# Minibinder substitutions against a Flavobacteriaceae OB-fold protein

The target was an OB-fold nucleic acid binding domain-containing protein from Flavobacteriaceae.

Target sequence: MEAKPEVYLNAETLISHFKNKDENFLEAEKIVSIEGTIKEINSLNNRMTILLEGGVDESACVICDMQTDQTKGLKKFKPKDTIRLKGVFKGFLKDAIFLNCVISQRKINE

Starting binder: QNFFERFDKIKKKLEESEEGKEVAEEFNEKAEKVEKSGKGSSLLEAIIVYLNVHSPRFKKEIEKILKEQ

This is the structural model for those sequences.
């Protein structure tokens, strides 16, 4: 099932809003295109999770749980790379949580 | 098993440690709102993803609870 993103965000922007108690900035279950710098790629029990940096001196990050068919595409990426993902926002705990994420590749040149 | 029984088991397991207590408190309020929406399983999935990153020692026990029917 293909779904269009409803919102386009940068990871640092998202984290900044929730840190400032902007609780209604993004509603849960929204489909979001989220871009950021990879802090860590976590692989455990056939589950791939990408952590996007939340900003300078910020411990909160964006946790993106990847769909299982994205594993091969993720092998090209490493920490410090910039990546854009599409996923379903589930809420902000101590980090922002996205599920069912896929790599969103776009040609910036035309 | 319904959502509240599974959530309660997970909450009690989390509350065995200081880091787990913080997670459980934050999710408790969300669980009440999720009850009205009927999306409890989605919240449990988010908890597992969070713990896989921050406290992987709880992951196996939580997945076991979720796999129980």

All structures and binding effects were computed rather than measured.

## Design 1: E to Q at position 26, E to D at 45, V to Y at 49, V to I at 53

Computed binding went down against the starting binder, which remained the baseline. No reliable pose emerged. Binder V49 had rested on target D65, I97 and L99, and V53 on target T49, L51 and I63, so larger replacements may have crowded these strands.

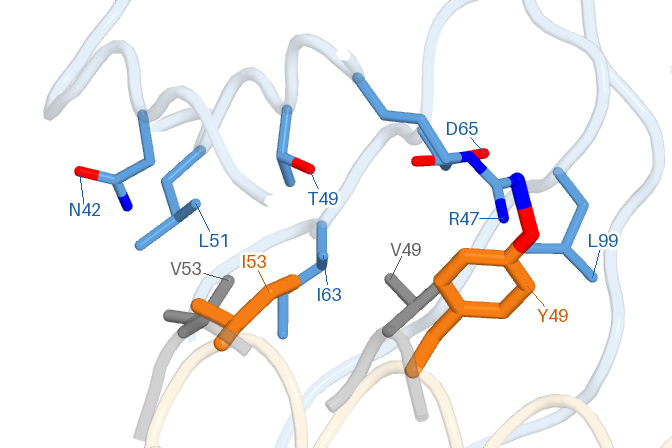
V to Y at 49 and V to I at 53 (old gray, new orange) near target L51, I63 and L99 (blue). These views use one predicted model apiece and draw its polar contacts as dashes; the text counts only contacts that most of the models share.

## Design 2: E to L at position 26, E to R at 45, A to S at 46, V to D at 53

The calculation disfavored this set and left its placement uncertain. Binder D53 plausibly put a charge against hydrophobic target L51 and I63.

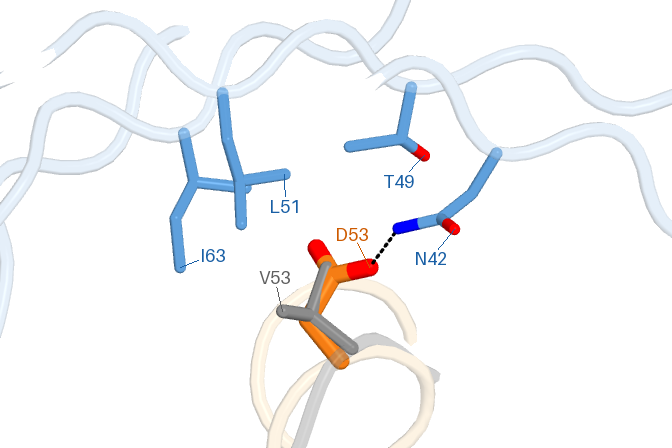
V to D at 53 near target T49, L51 and I63.

## Design 3: F to Y at position 27, E to I at 45, Y to F at 50

Predicted affinity was lower. The replaced residues had covered target L93, K94, I97 and L99, but without a dependable pose the cause stayed open.

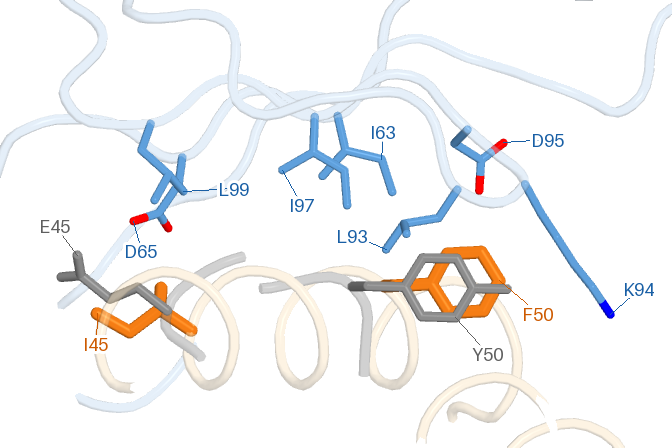
Y to F at 50 and E to I at 45 near target I97 and L99.

## Design 4: E to L at position 22, E to R at 26, A to V at 46, V to I at 49

These substitutions were predicted to be damaging, with no trustworthy pose. Both binder glutamates had contacted target K94, and arginine at 26 may have repelled that lysine.

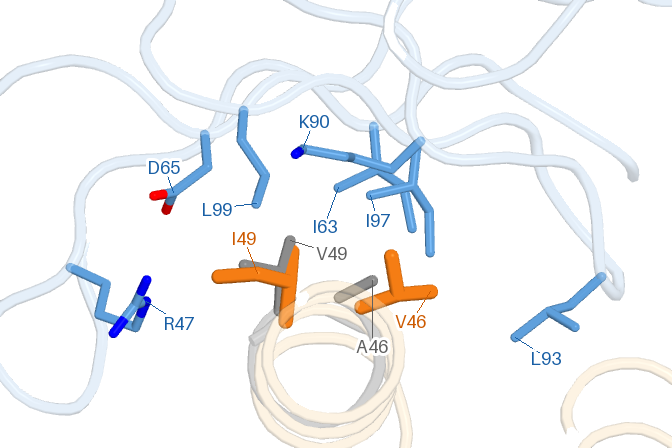
V to I at 49 and A to V at 46 near target I97 and L99.

## Design 5: S to A at position 42, Y to F at 50, V to N at 53

Computed binding fell, and the geometry was unresolved. Polar binder N53 perhaps suited target L51 and I63 less well than valine had.

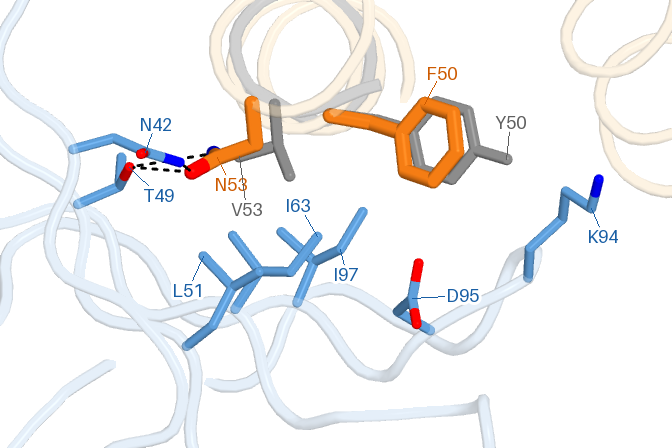
V to N at 53 and Y to F at 50 near target L51, I63 and I97.

## Design 6: E to M at position 26, S to Q at 42

The pair was predicted to be tolerated but was not kept. Binder M26 touched target L93 as well as K94, while Q42 retained serine's hydrogen bond to target E29 and lost the one to K90.

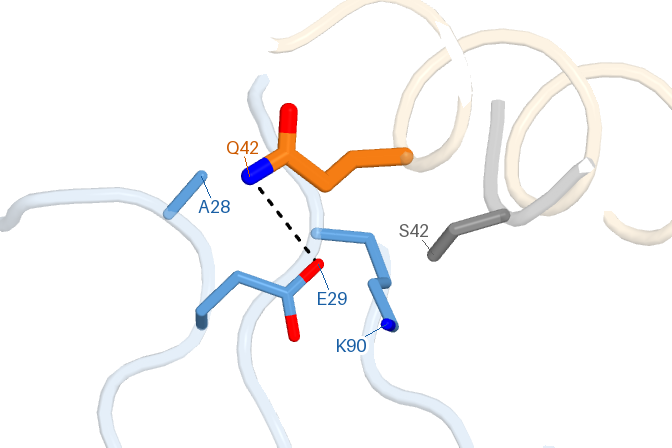
S to Q at 42 near target E29 and K90.

## Design 7: E to D at positions 22 and 26, F to Y at 27, Y to F at 50

Predicted affinity dropped. The original side chains had gathered around target L93 and K94, but the new pose was too uncertain to explain the loss.

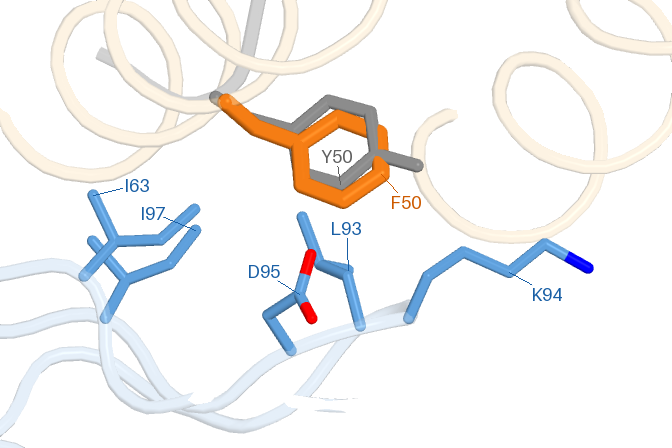
Y to F at 50 near target L93, K94 and I97.

## Design 8: E to F at position 22, F to L at 27, K to M at 30

Computed binding was about level, and the baseline stood. Binder position 22 lost its salt bridge to target K94 and position 27 left target L93, which M30 still touched. New salt bridges, from binder E29 to target K94 and binder E45 to target R47, may have compensated.

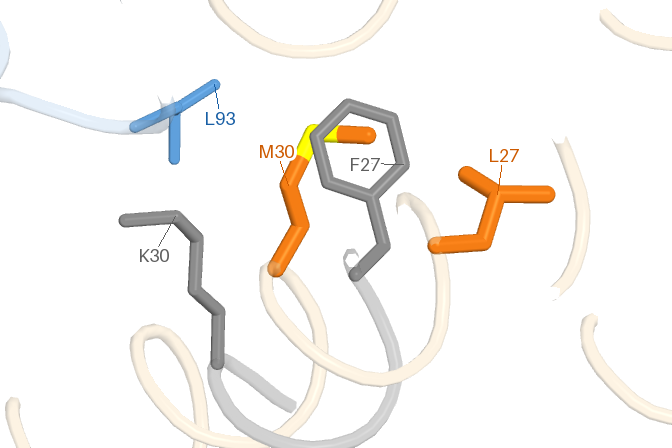
K to M at 30 and F to L at 27 near target L93, with the old binder overlaid on the new pose.

## Design 9: F to M at position 27, K to Q at 30, A to F at 46, H to F at 54

This combination was disfavored by the calculation, which found no convincing pose. Binder F54 could not reproduce histidine's hydrogen bond to target D95, and F46 may have crowded target I97.

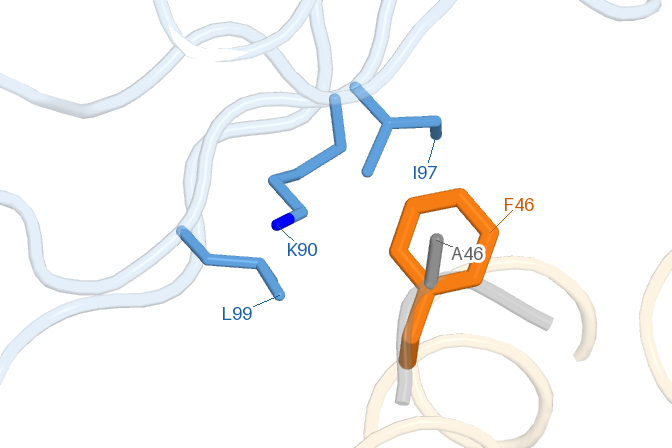
A to F at 46 near target K90, I97 and L99.

## Design 10: E to W at position 22, K to R at 30, A to F at 46, N to L at 52

Computed binding went down, with no settled placement. A bulky ring where binder A46 had met target I97 was again one possible cause.

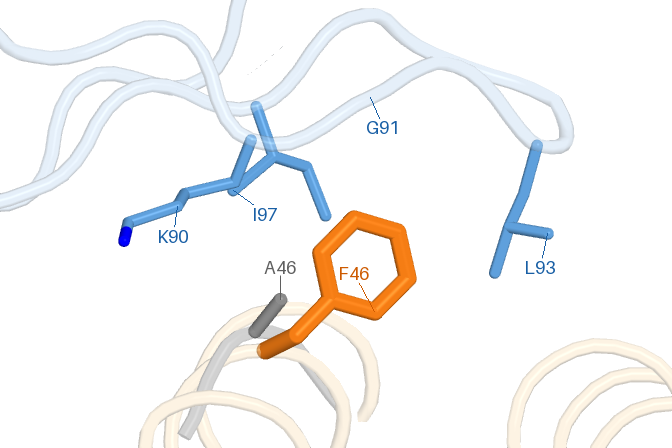
A to F at 46 near target K90, L93 and I97.

## Design 11: A to G at position 46, N to H at 52, V to N at 53

The set was predicted to be damaging, and its contacts were unresolved. Glycine may have loosened the binder's third helix, while asparagine replaced a nonpolar partner of target L51 and I63.

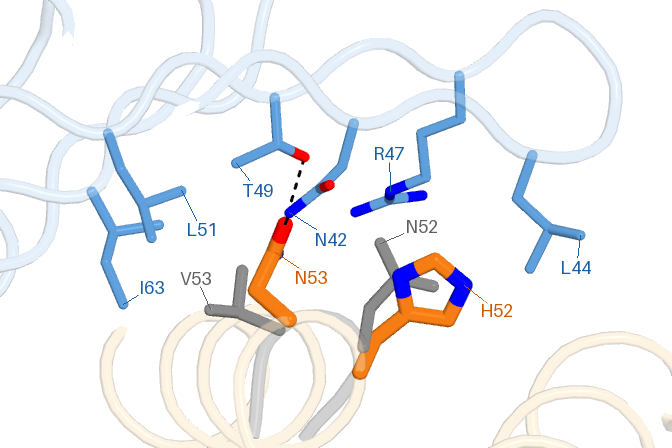
V to N at 53 and N to H at 52 near target R47, L51 and I63.

## Design 12: E to K at position 18, V to L at 23, K to H at 39, E to D at 45

Computed binding went up, making this the baseline. In a binder loop, K39 had made no steady contact, whereas H39 hydrogen-bonded to target E27 and lay against E27 and A28. Binder D45 kept the contact with target L99 and added a salt bridge to K90.

Binder K33 also reached target E23, although the bridge from binder E22 to target K94 disappeared. Positions 18 and 23 had no lasting target contacts, so H39 and D45 were the likelier contributors, though neither was tested alone.

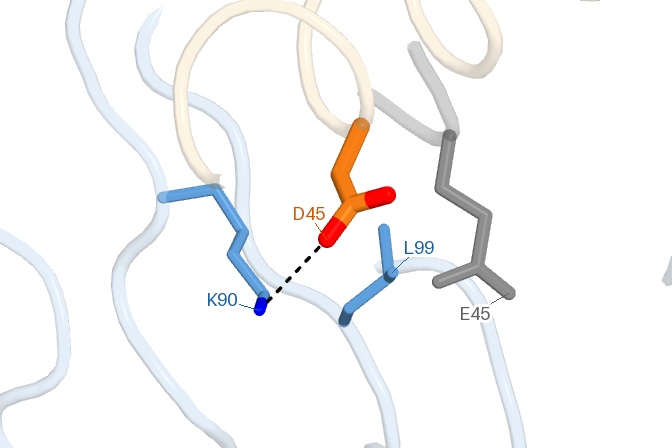
E to D at 45 near target K90 and L99.

## Design 13: S to A at position 42, V to I at 49

Predicted affinity was higher, and both substitutions were carried forward. Binder A42 rested against target E29 and K90, giving up serine's hydrogen bond to E29. Binder I49 met the same target residues as valine: D65, I97 and L99. Alanine's helix preference or isoleucine's extra carbon may have helped. Both had appeared in disfavored sets, showing how a group's result can conceal its members' effects.

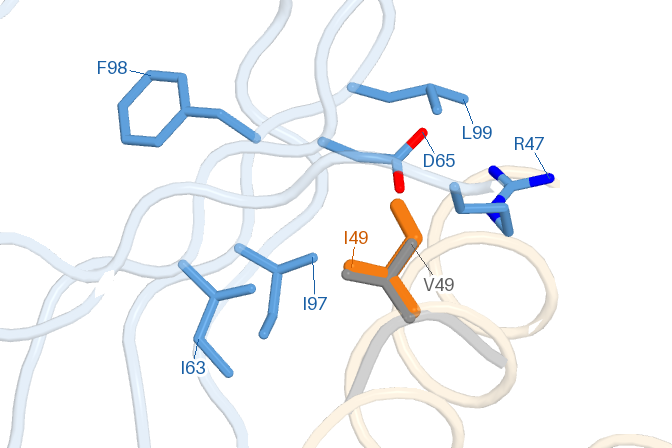
V to I at 49 near target D65, I97 and L99.

## Design 14: K to V at position 13, E to I at 29

The calculation was essentially indifferent, leaving the baseline in place. Neither binder position steadily engaged the target before or after.

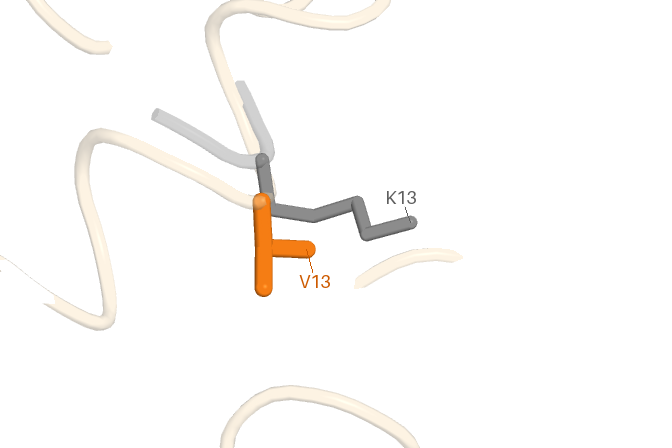
K to V at 13, with no target residue nearby.

## Design 15: Y to T at position 50, K to R at 59

Together these were predicted to be tolerated, and the baseline stayed. Binder T50 kept target K94 but lost L93 and I97, perhaps offset by binder L43 reaching target L93 and binder I49 reaching target I63. Binder R59, like lysine, held a positive charge near target R47.

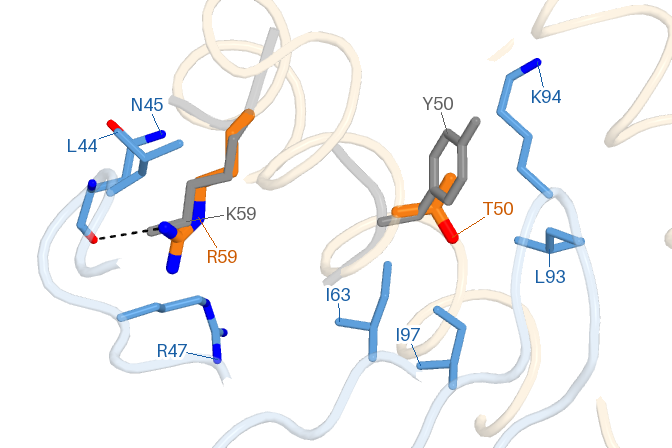
Y to T at 50 and K to R at 59 near target N45, R47 and K94.

## Design 16: Y to L at position 50, P to L at 56, K to R at 59

Computed binding fell sharply, with no credible pose. Because binder R59 had been tolerated alongside T50, suspicion fell on L50 or on losing P56, which had touched target L44.

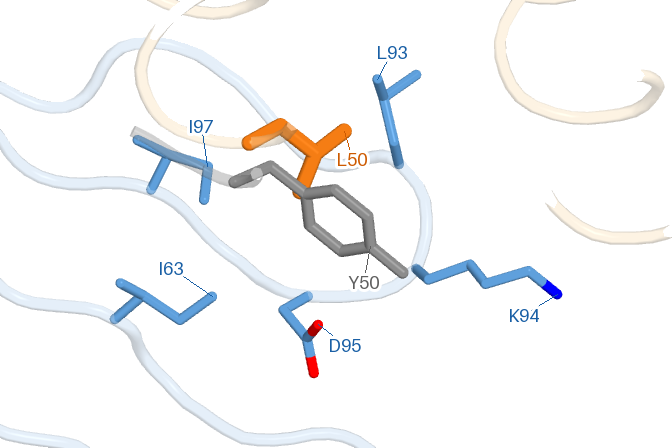
Y to L at 50 near target L93, K94 and I97.

## Design 17: A to V at position 46, I to F at 47, Y to I at 50

The calculation strongly disfavored this design and could not place it reliably. Binder A46 had nestled against target K90, L93 and I97, while I47 only grazed L93. Added bulk may have obstructed that fit, though replacing Y50 could also have contributed.

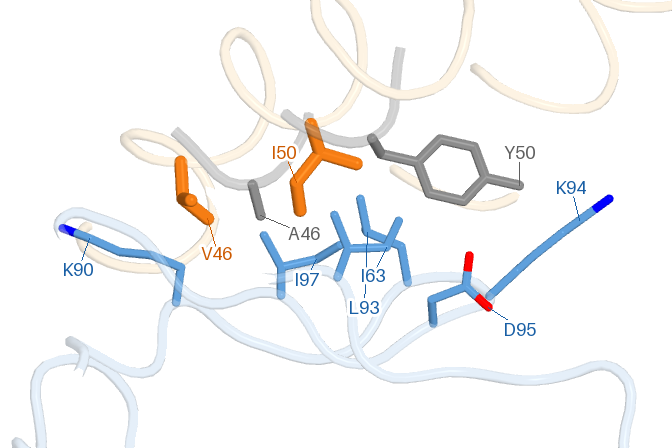
Y to I at 50 and A to V at 46, overlaid on the earlier pose, near target K90, L93 and I97.

## Design 18: K to R at position 21, K to L at 59, I to V at 62

Favored by the calculation, this became the baseline. Binder L59 still touched target N45 but removed a positive charge beside target R47, which gained a salt bridge with binder E63. Better charge pairing probably outweighed the lost contact between binder P56 and target L44. Positions 21 and 62 made no persistent target contacts, though indirect effects remained possible.

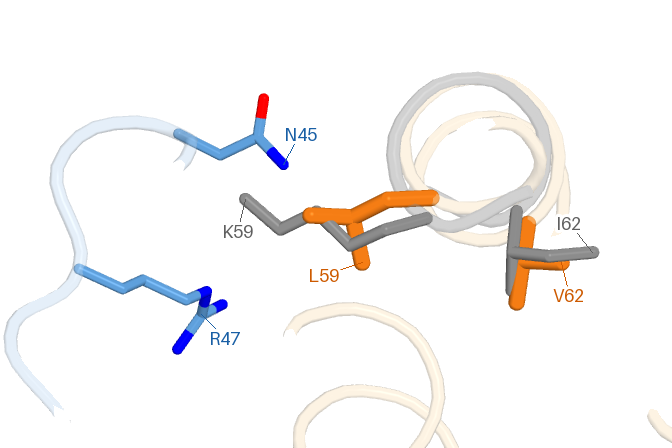
K to L at 59 and I to V at 62, with target N45 and R47.

## Design 19: H to M at position 39, Y to F at 50

Predicted affinity was lower, so neither substitution was kept. Binder F50 preserved tyrosine's contacts, whereas M39 lay against target A28 and E29 without histidine's hydrogen bond to E27. That loss was the likelier explanation, although a role for the tyrosine hydroxyl was not excluded.

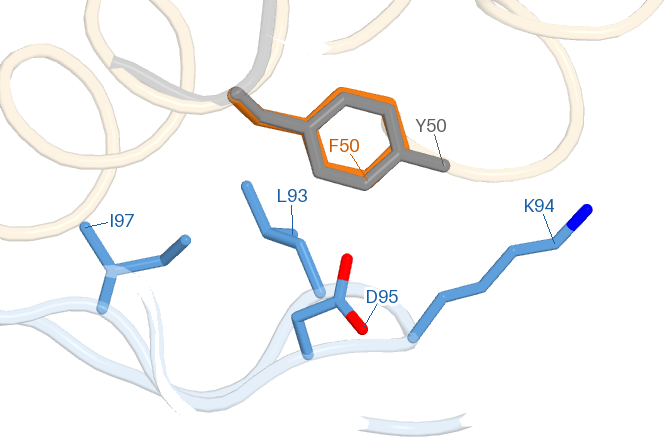
Y to F at 50 near target L93, K94 and I97.

## The final binder and the target's preferences

Design 18 was the best overall, with predicted affinity far higher than the start. It combined the substitutions of designs 12, 13 and 18.

Final binder: QNFFERFDKIKKKLEESKEGRELAEEFNEKAEKVEKSGHGSALLDAIIIYLNVHSPRFLKEVEKILKEQ

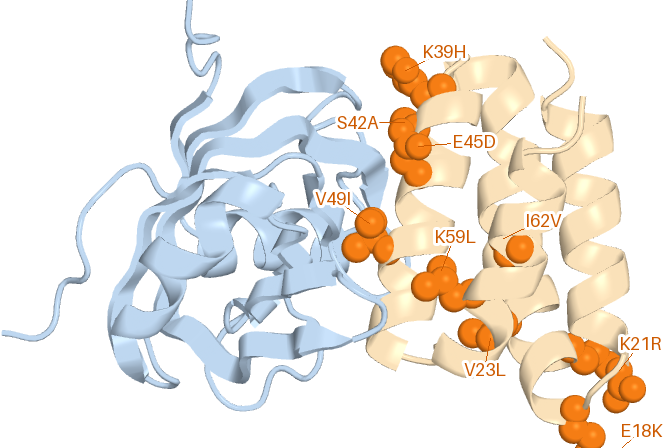
The final complex, with the target pale blue, the binder pale orange and substituted side chains as orange spheres.

The predictions favored a largely nonpolar face on the binder's third helix: small A42 and A46 near target K90, I49 on target I97 and L99, and V53 on target L51 and I63. Binder Y50 covered target L93, K94 and I97, although threonine was tolerated in one pairing.

Around that face, they favored complementary polar partners: binder H39 with target E27, H54 with target D95, and acidic E26, D45 and E63 with target K94, K90 and R47, respectively. Neutral binder L59 appeared to suit the neighborhood of target R47 better than a positive residue.

Sets with bulk or glycine at binder position 46, tyrosine at 49, polar residues at 53, or either histidine replaced were disfavored by the calculation. These cautions remained inferences, since every design changed several residues.